User: The target is an NmrA-like domain-containing protein from Fusarium, possibly just one domain of it.

Target sequence: MKLVIGGSTGYLGAEVVRQALSHPLITSVVALARRETHIPKGIDTQIAQSKFKSLTCSGFKDYPQDVRSEISDADACIWLIAITPARSST

Starting nanobody, numbered sequentially: QVQLQESGGGLVQAGGSLRLSCAVSGITVSKYVMYWYRQAPGKQRELVAIIILERLEVYADSAKGRFTISRDNTKNTVYLQMDNLKPEDTAVYYCNANKLIAFYWGQGTQVTVSS

Computed backbone of the complex, before any changes:
Amino acid sequence: MKLVIGGSTGYLGAEVVRQALSHPLITSVVALARRETHIPKGIDTQIAQSKFKSLTCSGFKDYPQDVRSEISDADACIWLIAITPARSST
Amino acid sequence: QVQLQESGGGLVQAGGSLRLSCAVSGITVSKYVMYWYRQAPGKQRELVAIIILERLEVYADSAKGRFTISRDNTKNTVYLQMDNLKPEDTAVYYCNANKLIAFYWGQGTQVTVSS
């Protein structure tokens, strides 16, 4: 399973990344933030190299193509940003 | 169309429990990341819990050990079991769903914890 984690640079984001990287069903984690997301403490280097990628993006409403590509083939996205509510897409 | 409807809020004494429900239509909850957020007056909305598929649950520090997120796929419903409630837990609680970049929000349910 591939996850994208937005807002990945805070303590909560680091914990979500850590739990995702440690989960046997999660095969790919893409951390998306305004700055590089470092590998959390307690993660084996080989697991991180095989599962983890950090991408940077200036905002969460306007994505570059490389970010859109990673999102488009993700099984789920986890958004940990301070929420300015987007209108529901109903 | 996608709709999320929270229920189960109310007034409860400190130390008590509530179970919130988020009934979902238009999407299948097992295919989405499901969230509970809360917003107290004058505060920013904050994450409480996340459930990703059936096997990965993540909690904010304020919720660990007291709150449990779960879902019932046959009812397409997400729950937040809240135990040992404190006055600081008083807020409007929102469920939220997404799979990619689009968010779906519920209208919220008020939880009030009296001392």

Expert: All structures and binding effects discussed here are computed, not measured.

User: Does binding survive the nanobody mutations I50M and K99M intact?

Expert: No, it is predicted to weaken sharply. Binder Ile50 only grazes target Val16, Ile78 and Leu80, and binder Lys99 holds no lasting contact. The mutant cannot be placed reliably, and these sparse contacts don't explain why.

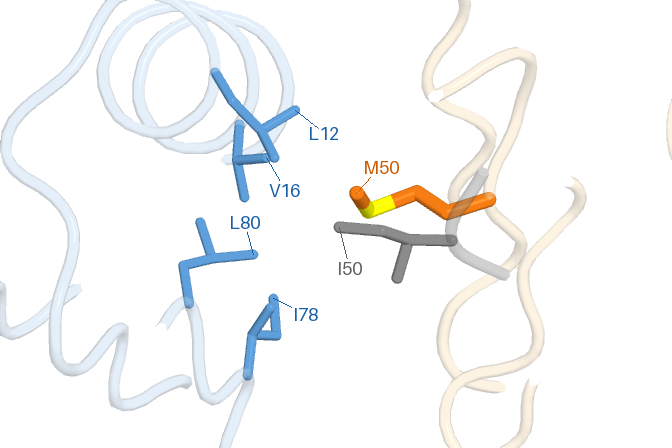
I50M near target Val16, Ile78 and Leu80, with the old side chain gray, the new one orange and target residues blue. Throughout, dashed lines are the polar contacts of just the one model drawn; the text follows the consensus of the predictions, so the two can differ.

User: Do S30D and I52L give better affinity than the parent sequence has?

Expert: Yes, much better predicted affinity. In CDR2, Leu52 keeps isoleucine's contacts with target Leu3 and Ile78 and adds Met1. Binder Leu53 also gains target His23 and Ile26. Position 30 stays off the interface, so a better hydrophobic fit at 52 is plausible, though not isolated. This mutant becomes the parent sequence.

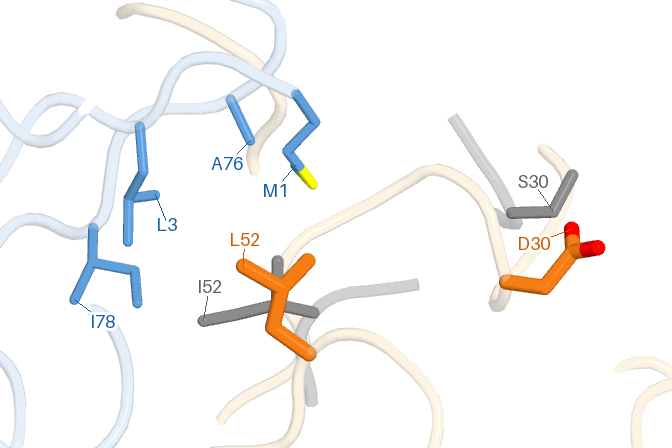
I52L and S30D, with target Met1, Leu3, Ala76 and Ile78.

User: L53I, L56A, N98R and L100F would impair recognition of the target. True?

Expert: True, predicted recognition is severely impaired, with no dependable pose. In the parent, binder Leu53 and Leu56 cover target residues including His23 and Ala20, while CDR3's Asn98 and Leu100 engage target Cys77. Alanine could leave a gap, and arginine or phenylalanine could crowd the strand.

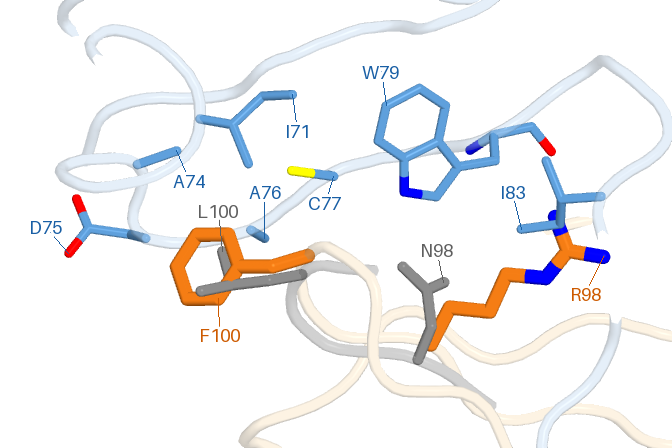
L100F and N98R laid onto the parent's pose, near target Ala74, Cys77 and Trp79.

User: After L56F and I101L, does the binder attach better?

Expert: No, it is predicted to attach about as before. Binder Leu56 touches target Gln19 and Ala20; phenylalanine also reaches Leu3, Val16, His23, Ile26 and Ile78. Binder Leu101 settles more closely against target Ile71 and Trp79. However, binder Asn98 and Lys99 lose hydrogen bonds to the target's Cys77 backbone, perhaps cancelling the gains. The parent sequence stays.

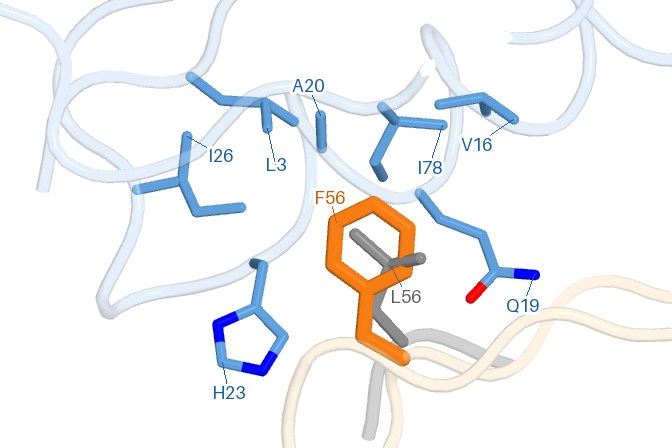
L56F among target Leu3, Val16, Ala20, His23 and Ile78.

User: With Y35L and Y59V, does the binder become less sticky toward the target?

Expert: Yes, far less sticky in the predictions, with no clear placement. Binder Tyr35, in CDR1, hydrogen-bonds to the backbone of target Trp79, which leucine's side chain cannot do. That seems a likelier cause than replacing binder Tyr59, which only brushes target Leu12.

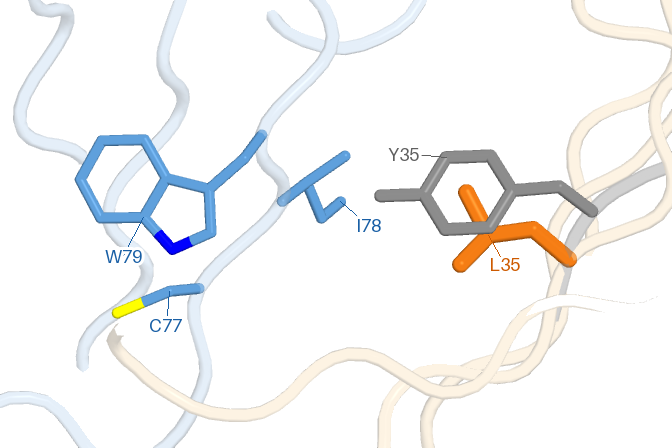
Y35L beside target Cys77, Ile78 and Trp79.

User: Would I regret ordering L53I, E57K, V58N and L100F, binding-wise?

Expert: Probably; predicted binding gets much worse, and the pose is unresolved. Binder Val58 rests against target Glu15 and Val16, where polar asparagine may fit poorly. Binder Glu57 bonds to target Gln19 through its backbone, which lysine could also do. L53I and L100F recur from an earlier loss, but neither is tested alone.

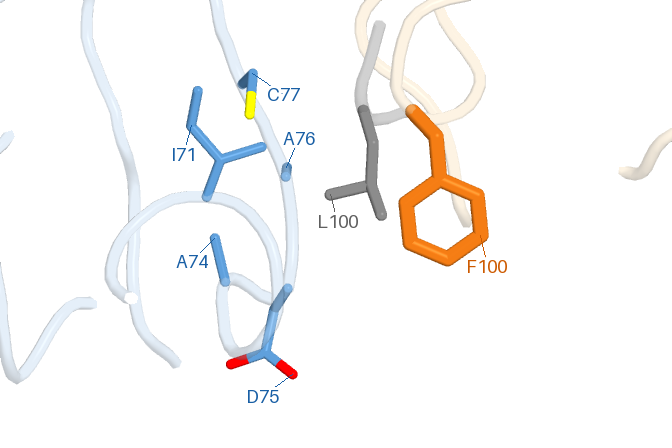
L100F laid onto the parent's pose, near target Ala74, Ala76 and Cys77.

User: Does binding survive L56F and L100K intact?

Expert: Yes, and it is predicted to improve. Binder Phe56 again spreads between the target's helix and strands. Lys100 keeps leucine's contact with target Cys77 and backbone bond to Trp79, and adds hydrogen bonds to the backbone of Ser72 and Ala74. Its amine presumably suits those carbonyls. Both mutations enter the parent sequence.

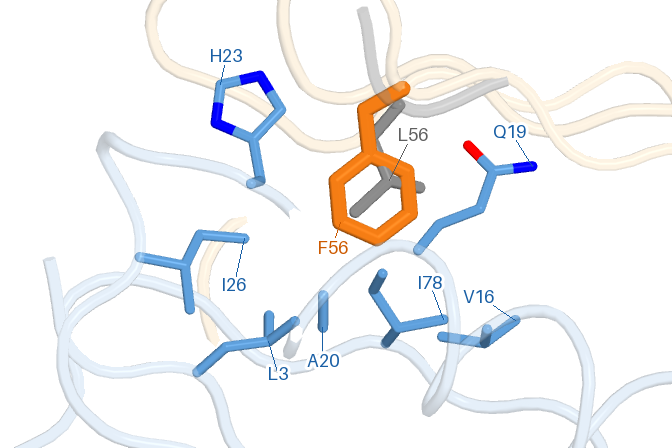
L56F with target Leu3, Gln19, Ala20, Ile26 and Ile78.

User: Do Y35H, L52F, N98S and K100R give better affinity than the parent sequence has?

Expert: No, poorer predicted affinity. Binder His35 loses the hydrogen bond to target Trp79, Ser98 the one to Cys77, and Arg100 those to Ser72 and Ala74. Binder Phe52 trades target Leu3 for Met1 and Ala76. The replacements remain polar at 35, 98 and 100, so reach and geometry probably matter.

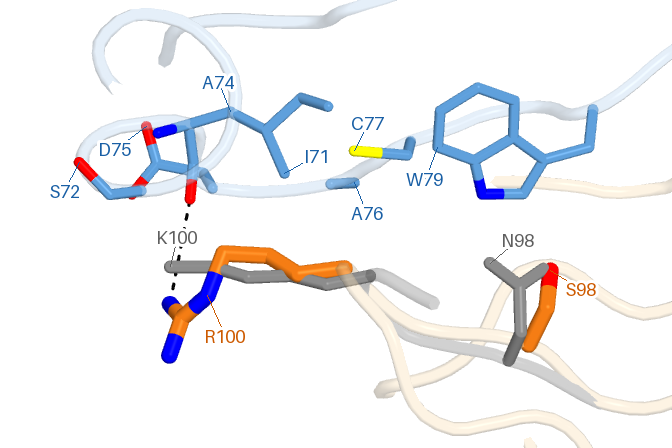
K100R and N98S near target Ser72, Ala74, Cys77 and Trp79.

User: E54L and F56W would impair recognition. True?

Expert: True, the modelled impairment is large. Binder Trp56 hydrogen-bonds to target Gln19 but gives up Val16, His23, Ile26 and Ile78, suggesting it is too bulky to sit as phenylalanine does. Binder Leu54 touches target Leu25, but the backbone bond from position 54 to target His23 disappears.

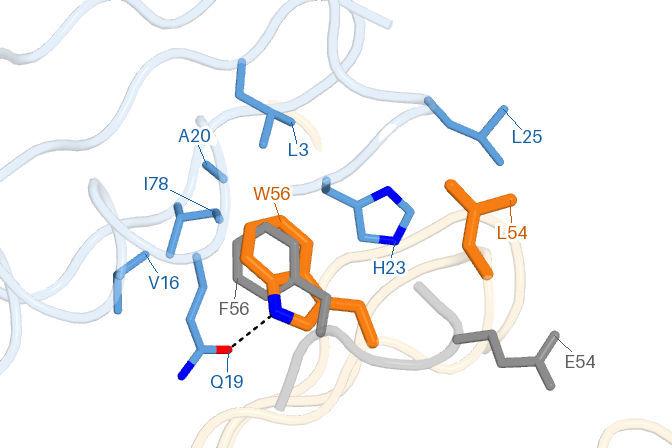
F56W and E54L, with target Leu3, Gln19, His23 and Leu25.

User: After Y35H and F56V, does the binder attach better?

Expert: No, it is predicted to attach far less well, without a trustworthy pose. Histidine probably cannot match binder Tyr35's reach to target Trp79, and valine is likely too small for the hydrophobic pocket that binder Phe56 fills.

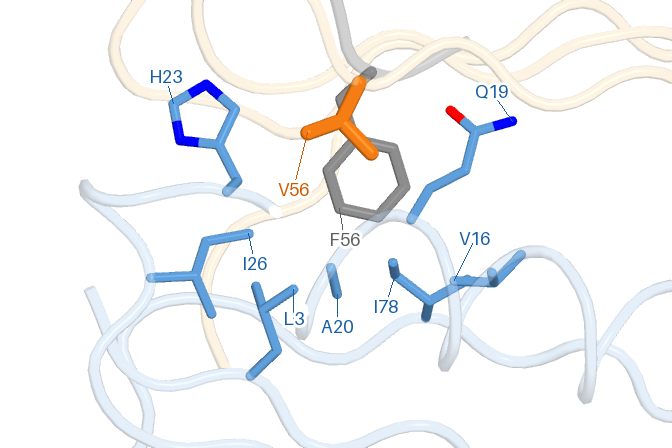
F56V amid target Leu3, Val16, Ala20 and Ile78.

User: With I50G, L52R, Y59F and F103Y, does the binder become less sticky?

Expert: Yes, much less sticky by prediction, and its position is uncertain. Replacing binder Leu52 with arginine would put a charge beside hydrophobic target Leu3, while Gly50 removes a side chain near target Ile78. The other mutations are milder, altering rings near target Leu12 and Trp79. Blame cannot be apportioned.

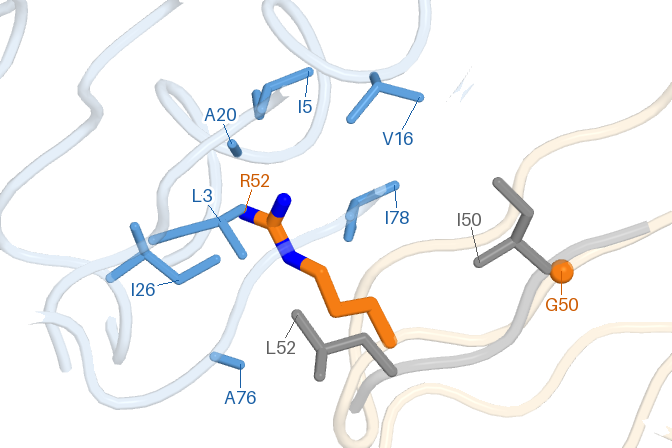
L52R and I50G laid onto the parent's pose, near target Leu3, Val16 and Ile78.

User: Would I regret ordering K100S and I101L?

Expert: Not really; predicted binding is about unchanged. Binder Ser100 keeps the backbone bond to target Trp79 but loses Ser72, Ala74 and Cys77. Binder Leu101 exchanges target Ile71 for Tyr63 and Trp79, which may compensate. The parent sequence keeps Lys100 and Ile101.

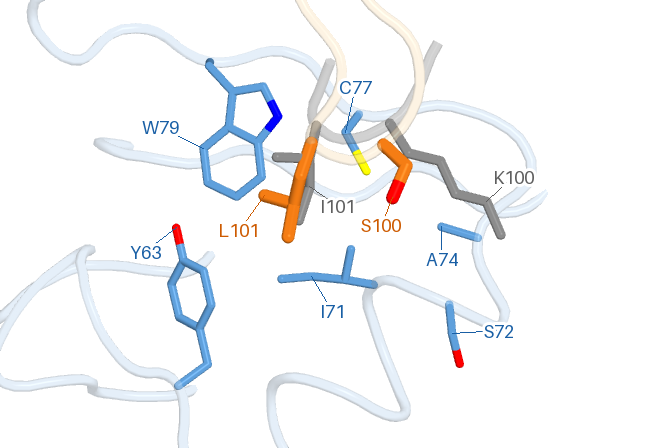
K100S and I101L, with target Tyr63, Ile71, Ser72 and Trp79.

User: Does binding survive L53F and F56G intact?

Expert: No, it is computed to weaken greatly. Binder Gly56 merely skims target Gln19 and His23, vacating the pocket, which is the likely main cost. Binder Phe53 swaps target His23 for Ala76, and binder Tyr35 loses its hydrogen bond to target Trp79.

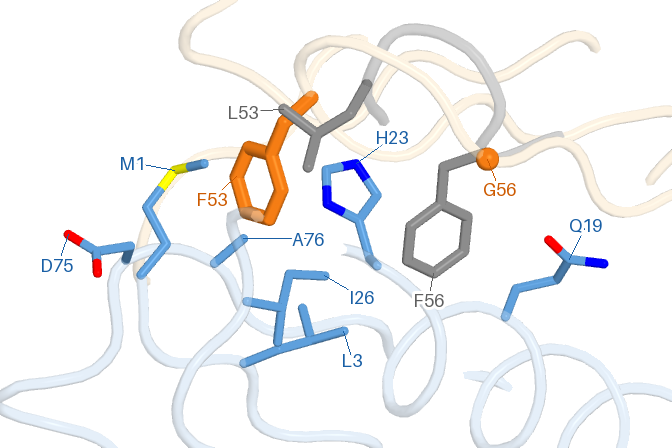
F56G and L53F near target Met1, Gln19, His23 and Ala76.

User: Do I50S and F103L give better affinity than the parent sequence has?

Expert: No, far poorer predicted affinity, with no convincing pose. Binder Phe103, in CDR3, lies against target Trp79 and Pro85, and leucine lacks its flat aromatic face. Ser50 brings a polar group near target Val16, Ile78 and Leu80. Either could be responsible.

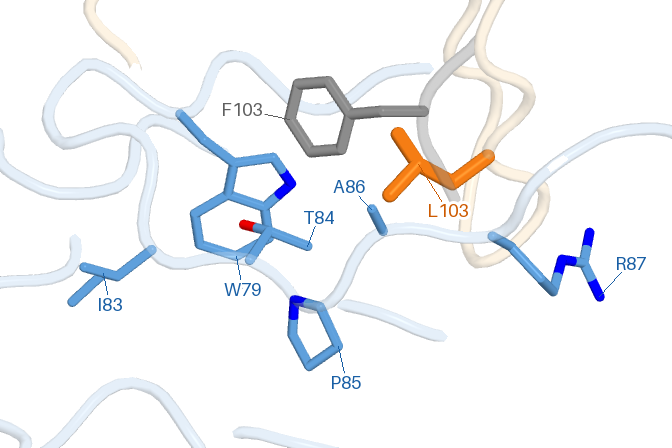
F103L beside target Trp79, Ile83 and Pro85.

User: V29S, R55D, E57R and I101L would impair recognition. True?

Expert: Not true; predicted recognition improves. Binder Asp55 hydrogen-bonds to target His23, which arginine hardly touches. Binder Leu101 keeps target Ile71 and adds Tyr63 and Trp79, while binder Asn98 gains a hydrogen bond to Trp79. Binder Arg57 retains the backbone bond to target Gln19, and position 29 stays clear of the target. Earlier I101L mutants were neutral, so the gain may depend on its partners. All four join the parent sequence.

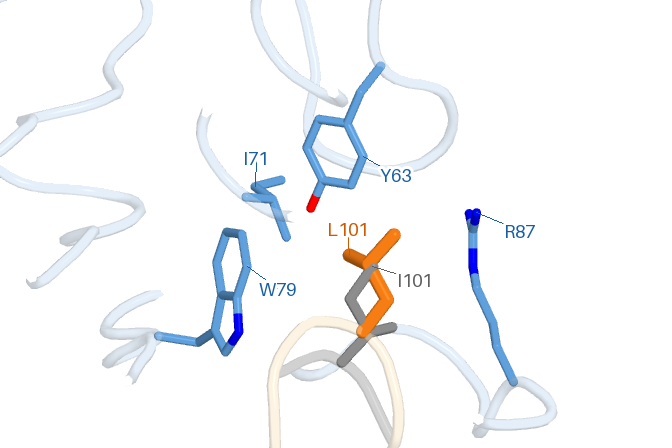
I101L with target Tyr63, Ile71 and Trp79.

User: After I50V and F103W, does the binder attach better?

Expert: No, it is predicted to attach less well. Binder Trp103 still meets target Trp79 but trades Ile83 for Ser88, perhaps a poorer hydrophobic match. The shorter binder Val50 loses a faint contact with target Leu80.

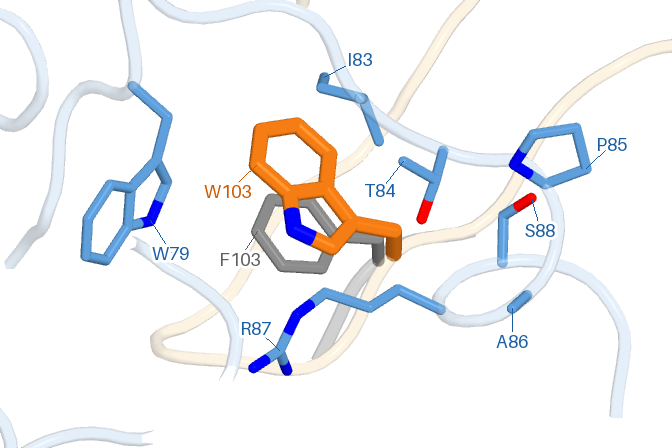
F103W near target Trp79, Ile83 and Ser88.

User: With F56V and L101W, does the binder become less sticky?

Expert: Yes, far less sticky in the model. Binder Val56 retains only target His23 from the pocket. Binder Trp101 gains target Cys77 and a hydrogen bond to the Ile71 backbone but loses Tyr63, and binder Lys100 lets go of target Ser72. The emptied pocket probably outweighs the gains.

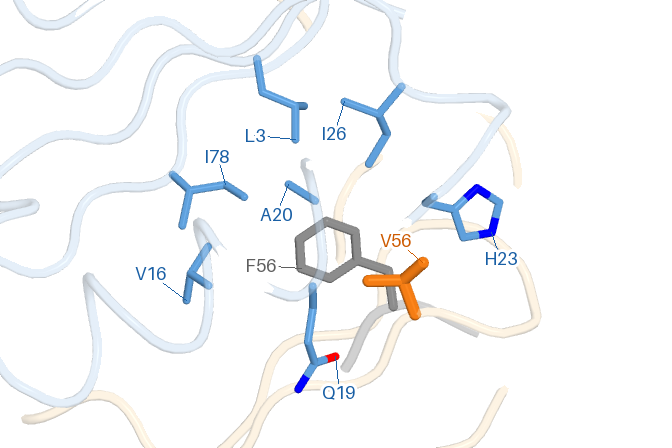
F56V with target Leu3, Val16, His23 and Ile78.

User: Which design is best overall, and what does this target want?

Expert: The best carries V29S, S30D, I52L, R55D, L56F, E57R, L100K and I101L. It is predicted to bind far better than the start, with a confidently modelled interface.

Final sequence: QVQLQESGGGLVQAGGSLRLSCAVSGITSDKYVMYWYRQAPGKQRELVAIILLEDFRVYADSAKGRFTISRDNTKNTVYLQMDNLKPEDTAVYYCNANKKLAFYWGQGTQVTVSS

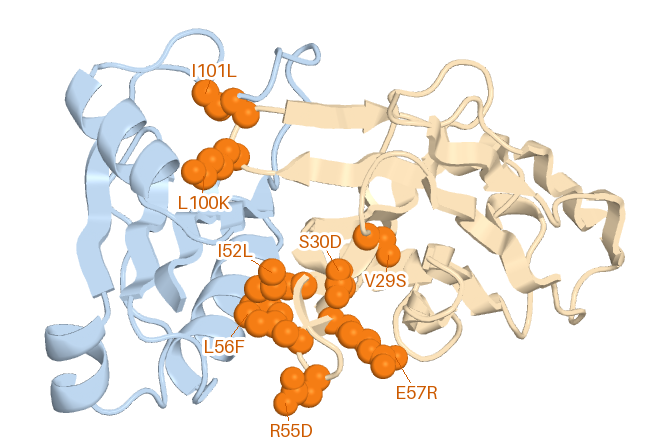
The final complex, with the target pale blue, the binder pale orange and side chains that differ from the start as orange spheres.

The predictions favor phenylalanine at binder position 56, filling the pocket around target Leu3, Val16, Ala20 and Ile78, with Leu52 and Leu53 alongside. They also favor a hydrophobic cover over target Tyr63, Ile71, Trp79 and Ile83, supplied by binder Leu101 and Phe103 with framework Tyr37 and Trp105.

The preferred polar groups are binder Tyr35 and Asn98 bonding to target Trp79, Asp55 to target His23, and Lys100 to the target's Ser72 backbone, although serine at 100 is tolerated alongside Leu101.

They disfavor tiny or oversized residues at binder position 56, a charge at 52, and replacing Tyr35, Ile50 or Phe103. Every mutant changes several residues, so these preferences remain inferences.